# Substitutions in a minibinder against a Nocardioides anti-sigma-B factor antagonist

A tryptophan was the most distinctive residue of this site on the Nocardioides anti-sigma-B factor antagonist, set on a mostly helical surface of leucines, threonines and arginines.

Target sequence: MGTDTLATATTATPDGCRFSVVGELDLASVRALRARWSEALVGAPRRLDLDLAGLTFLDATGLGTILWCRQRALAVGLGCRVVAASPSAVRIMRLTGTHVLLVEDPPARLSRPAGAAAPGSDG

Starting 84-residue minibinder: DDDGELNFRLFEAFLRITRYMNRRRRPTARSIRLLKRLIRLFRRRNPEYAEFLGNYNIFPDDDDVDVDLDDVEREIDRYERILN

Computed backbone of the complex, before any changes:
Amino acid sequence: MGTDTLATATTATPDGCRFSVVGELDLASVRALRARWSEALVGAPRRLDLDLAGLTFLDATGLGTILWCRQRALAVGLGCRVVAASPSAVRIMRLTGTHVLLVEDPPARLSRPAGAAAPGSDG
Amino acid sequence: DDDGELNFRLFEAFLRITRYMNRRRRPTARSIRLLKRLIRLFRRRNPEYAEFLGNYNIFPDDDDVDVDLDDVEREIDRYERILN
């Protein structure tokens, strides 16, 4: 019964890609997650967001790997947040405080444009 | 929330200790003691969190990030002062 219990899929969205994780995320499946995440990073244009709505089990090893996934995306200049999560994943993120990094809504916050836009592009 | 930020920092300390243990063939007595201190610190505050951490498995190696147990110990000392 050493069957892989994790499935992933990457789908396009208007502002990037959404990476779905279904099943159990623990020591037995984190290597597969890291490999598939790394592949998805190559194709993502602005962001690669995490969809954890299909997670049925998440332990500390798995949660650490979710944080690793986020850090990898940020390191290559992509946005990354958890856009959906199963009730058990929400409970664990709240329990560990990781929701403050993973679930909060930075895209809804308006950034100051003073340093973000190229000032010379208009003149 | 403030409790969320503290819980996250303690989770980061937990991950740092377990990464250190994972890079070694056997955990050192010091790393085991620090892990137990961290879990005990949370047990008084949040027994569910302590139970969640107690079910850990060995993490795979991360990139070339080294772990300094002196830094981790200083963080645990600080949190013990804050929570006691």

However reasonable they look, all structures and binding effects here were computed, not measured. Each candidate was made from the incumbent, the best design so far, and compared with it.

## 1. F11->I

Binder F11->I was predicted to be severely damaging. The helix 1 phenylalanine had rested against target L63, L67, T96 and T98, and with isoleucine no reliable complex emerged. A shorter, branched side chain probably could not fill that space.

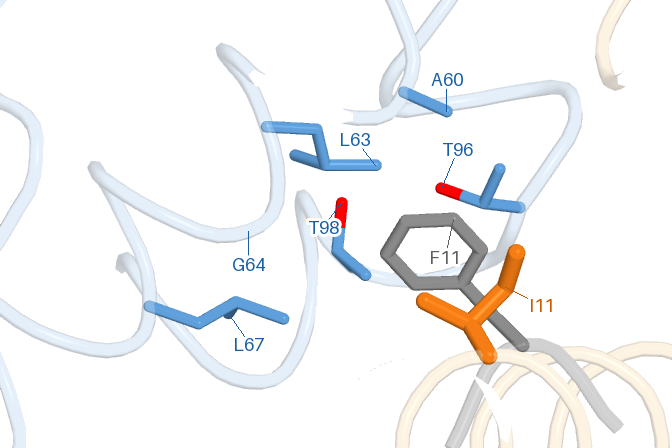
Binder F11->I (old side chain gray, new orange) beside target L63, L67, T96 and T98 (blue). Only one of the repeated predictions is pictured each time, with dashes for its possible hydrogen bonds; the text follows the consensus of the predictions, so the two can differ.

## 2. F52->E

Predicted binding was far weaker with F52->E in helix 3. The ring had touched target D59, A60, L63, I92, L95 and T96, whereas the candidate could not be placed with confidence. Burying a carboxylate among hydrophobic groups, beside an aspartate, was probably costly.

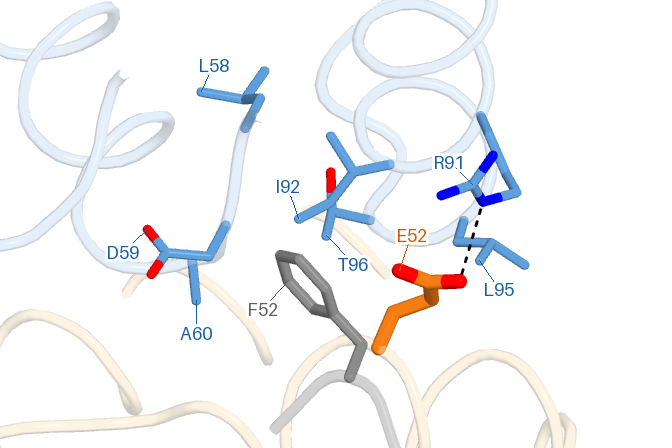
Binder F52->E among target D59, A60, I92, L95 and T96.

## 3. I17->V

The substitution I17->V was predicted to be tolerated, leaving the incumbent in place. Neither side chain at this helix 1 position held a steady target contact, which likely explained the indifference.

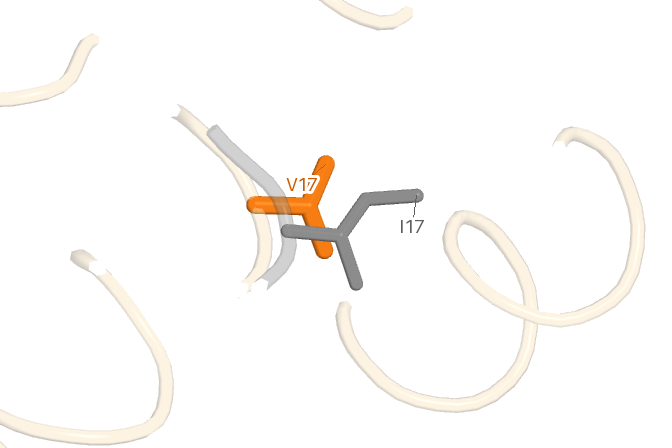
Binder I17->V, with no target residue near enough to draw.

## 4. F59->D

F59->D was predicted to be advantageous and was carried forward. The loop phenylalanine had leaned on target T61; aspartate instead met L27 and formed a salt bridge with R34. Binder D61 also paired with target R31, and binder D64 hydrogen-bonded to target W68.

Farther away, binder F8 traded target L101 for V100, and binder F11 lost target T96 and T98. Removing the bulky ring may have let the loop settle, so charge need not have been the cause.

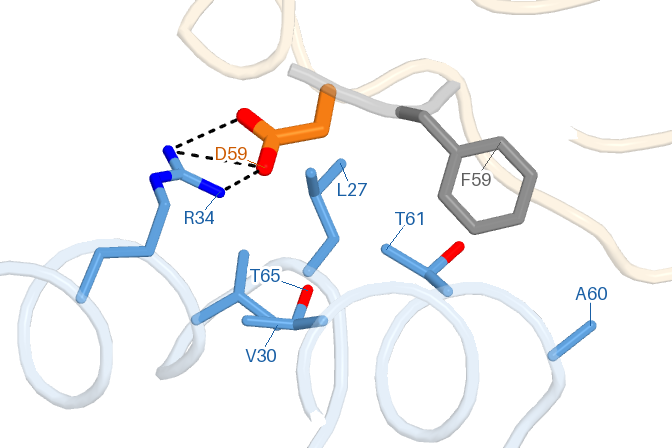
Binder F59->D near target L27, V30, R34 and T61.

## 5. F11->Y, L15->M and Y49->E

Together, F11->Y, L15->M and Y49->E made predicted binding much weaker. In the incumbent, F11 had covered target L63, G64 and L67, L15 had touched target G64, and Y49 had lain against target L95 and T96. The candidate had no dependable bound arrangement, and no single substitution could be blamed.

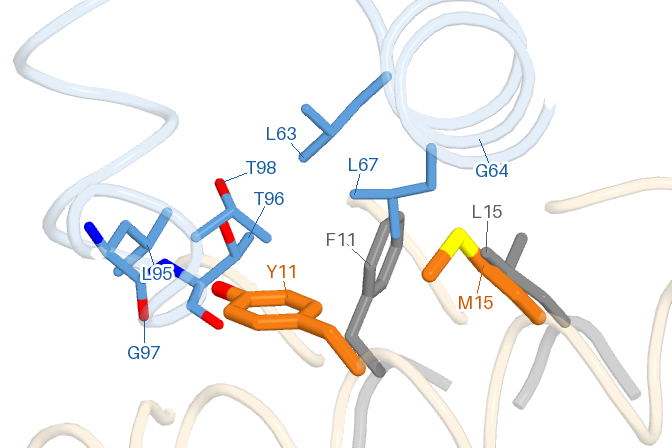
Binder F11->Y and L15->M, laid onto the earlier design's pose, near target L63, G64 and L67.

## 6. N55->T

With N55->T, predicted binding was stronger, giving a new incumbent. The helix 3 asparagine had made no lasting target contact, while threonine hydrogen-bonded to the backbone of target A60. Its short side chain apparently held the hydroxyl at a suitable distance.

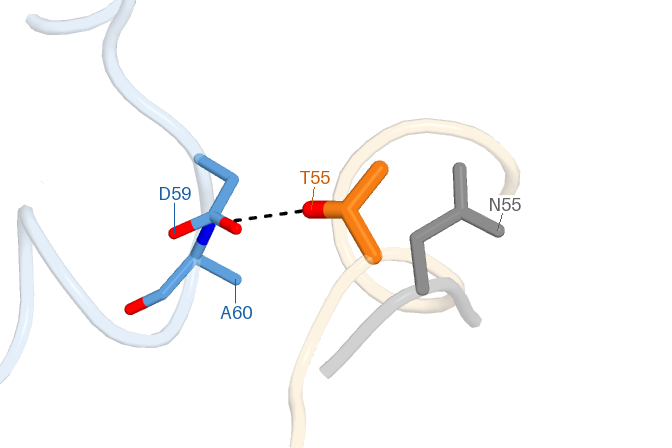
Binder N55->T beside target D59 and A60.

## 7. F8->L, Y56->F and D63->E

The combination of F8->L, Y56->F and D63->E was predicted to be advantageous, and all three were kept. In helix 1, leucine preserved the backbone-to-backbone hydrogen bond with target T96 and contact with G97 and T98, but lost L67. In the loop, binder F56 covered target A60 and T61 as tyrosine had, while binder E63 newly reached target W68. Glutamate's extra length may have helped, though its effect was not isolated.

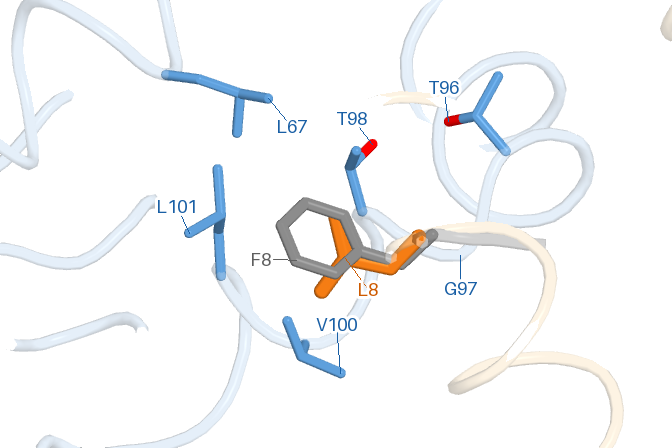
Binder F8->L near target L67, T96, G97 and T98.

## 8. T55->V and N57->T

Pairing T55->V with N57->T was predicted to be highly damaging. Valine, shaped like threonine but lacking its hydroxyl, lost the hydrogen bond to target A60 and contact with target D59. Binder position 57 still touched target L27, but its backbone no longer bonded to T61. Either loss could have mattered, and a regained contact between binder F11 and target T96 did not compensate.

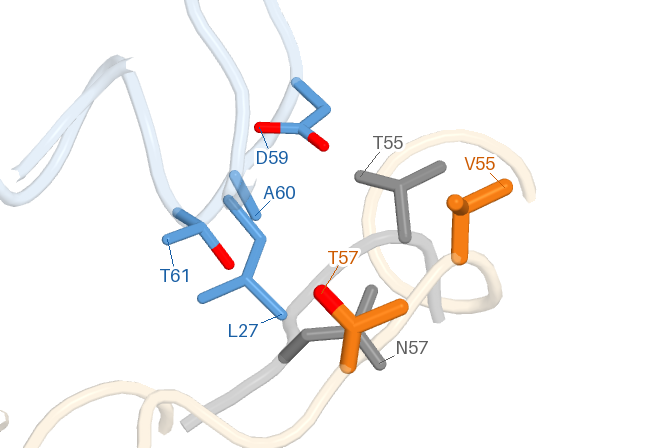
Binder T55->V and N57->T with target L27, D59, A60 and T61.

## 9. E12->Q and N57->R

Stronger predicted binding followed E12->Q with N57->R, and both entered the incumbent. Glutamine in helix 1 only grazed target L101, where glutamate had made no steady contact. Arginine retained asparagine's packing against target L27 and its backbone hydrogen bond to T61. These contacts did not explain the gain.

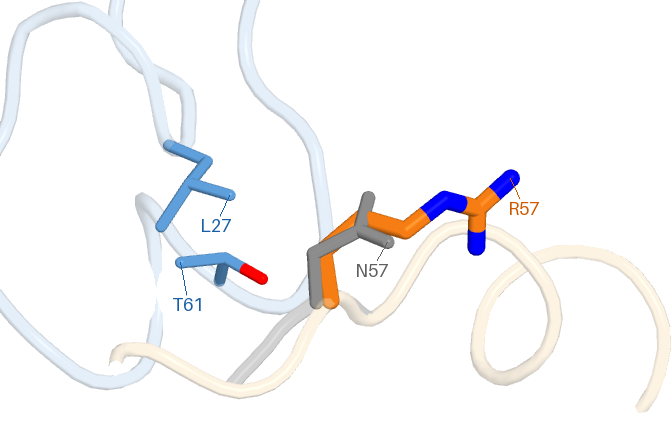
Binder N57->R beside target L27 and T61.

## 10. F56->Y and D59->I

Predicted binding was essentially unchanged by F56->Y with D59->I, so neither was adopted. Tyrosine kept the contacts with target A60 and T61. Isoleucine gave up the salt bridge to target R34 but lay against L27, V30 and T61, while binder D62 paired with R34 instead. These exchanges may have balanced out.

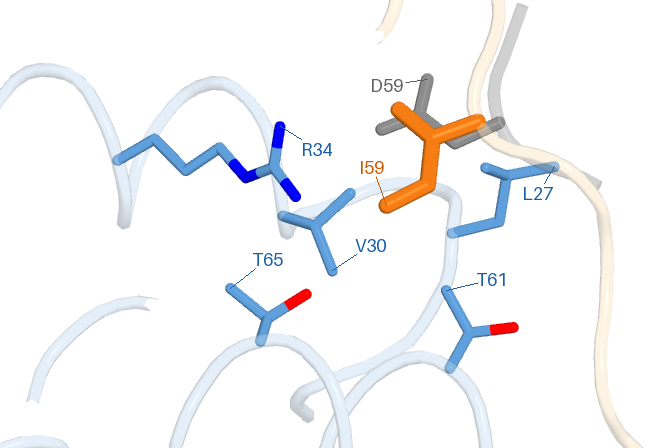
Binder D59->I near target L27, V30, R34 and T61.

## 11. F11->Y and F52->L

The candidate carrying F11->Y and F52->L had weaker predicted binding. Tyrosine added hydrogen bonds to the backbone of target A60 and G64. Leucine, however, kept only target D59, I92 and L95, losing A60, L63 and T96. Reduced coverage was a plausible cause, although burying tyrosine's hydroxyl might also have carried a cost.

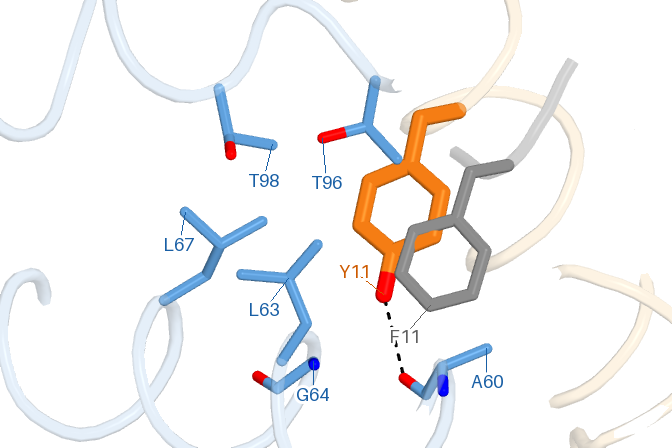
Binder F11->Y among target A60, L63, G64 and L67.

## 12. Y20->F, Y49->L and D77->A

Y20->F, Y49->L and D77->A were jointly predicted to be damaging. Binder positions 20 (helix 1) and 77 (helix 4) had no steady target contact before or after. Leucine at 49 still met target L95 and T96, and binder F11 gained target T96. Position 49 was the likeliest source, but the contacts showed no clear loss.

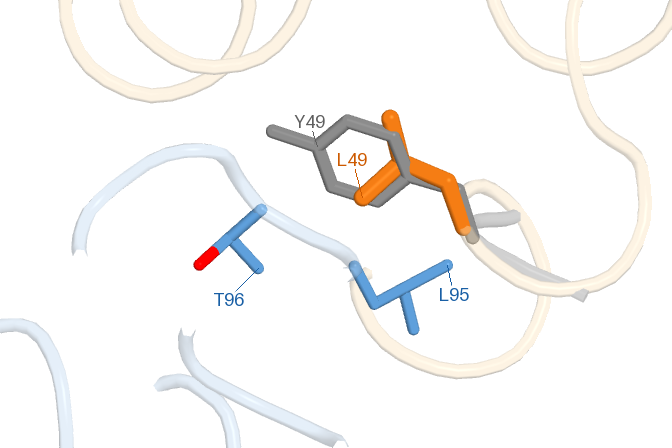
Binder Y49->L beside target L95 and T96.

## 13. D62->P

D62->P weakened predicted binding. The loop aspartate had merely brushed target R34, and proline made no stable contact. Binder D59 lost target L27, although binder Y49 gained a hydrogen bond to the target T96 backbone. Proline's restricted geometry may have distorted the loop.

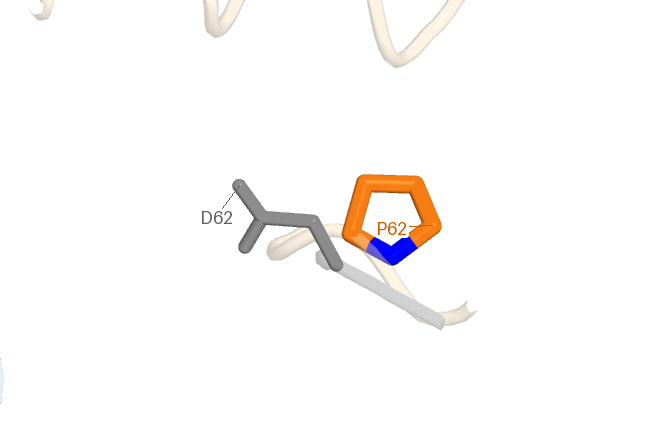
Binder D62->P, with no target residue within drawing range.

## 14. Y49->L

On its own, Y49->L was predicted to be damaging. Both side chains reached from helix 3 to target L95 and T96, so the contact partners offered no explanation. The broad ring perhaps covered them better or supported the binder's fold.

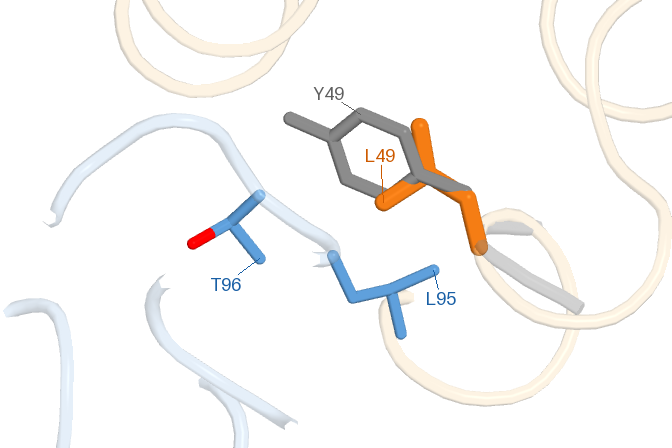
Binder Y49->L with target L95 and T96.

## 15. L53->V

Predicted binding grew stronger with L53->V, which was retained. Both residues at this helix 3 position only skimmed target A60, leaving the gain unexplained by contacts. The smaller valine might have let neighboring side chains sit more comfortably.

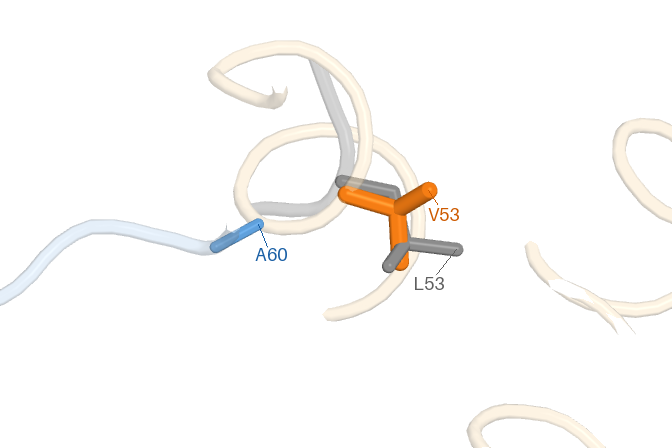
Binder L53->V near target A60.

## 16. D59->V

Binder D59->V was predicted to be tolerated, without displacing the incumbent. Valine exchanged contact with target L27 and the R34 salt bridge for packing against V30. This suggested that modest hydrophobic contact could replace the charge pair.

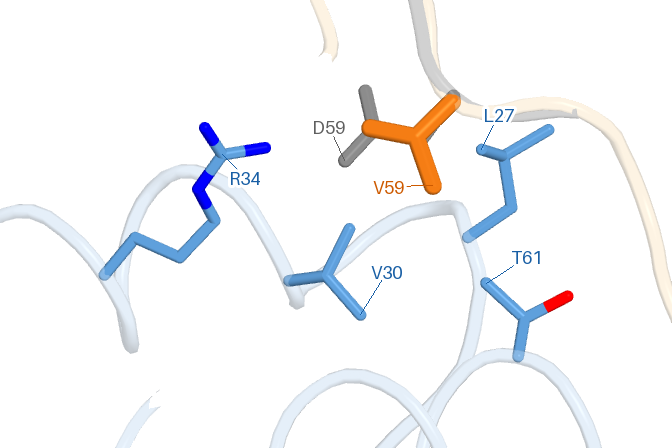
Binder D59->V near target L27, V30, R34 and T61.

## The final design and what the target wanted

Candidate 15 was the best overall, with a confidently modelled interface and far stronger predicted binding than the start. It carried F8->L, E12->Q, L53->V, N55->T, Y56->F, N57->R, F59->D and D63->E.

Final sequence: DDDGELNLRLFQAFLRITRYMNRRRRPTARSIRLLKRLIRLFRRRNPEYAEFVGTFRIDPDDEDVDVDLDDVEREIDRYERILN

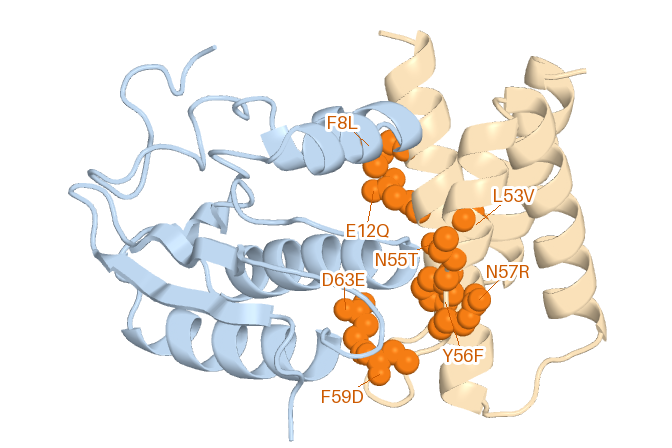
The final complex, with the target pale blue, the binder pale orange and side chains differing from the start as orange spheres.

The predictions favored an aromatic center: binder F11 against target L63, L67 and T98, binder F52 spanning target A60, L63, I92, L95 and T96, and binder Y49 over target L95 and T96. Hydrogen bonds to the target backbone surrounded it, from binder N7 to L95, the binder L8 backbone to T96, and binder T55 to A60. Nearby, valine was preferred to leucine at binder position 53.

In the binder loop, the favored design placed F56 and R57 against target T61, D61 beside target R31, and E63 against target W68. Position 59 accepted aspartate or a branched hydrophobic residue. The models argued against replacing the central rings with aliphatic or acidic side chains, losing the hydrogen bonds at binder positions 55 and 57 together, and putting proline at position 62.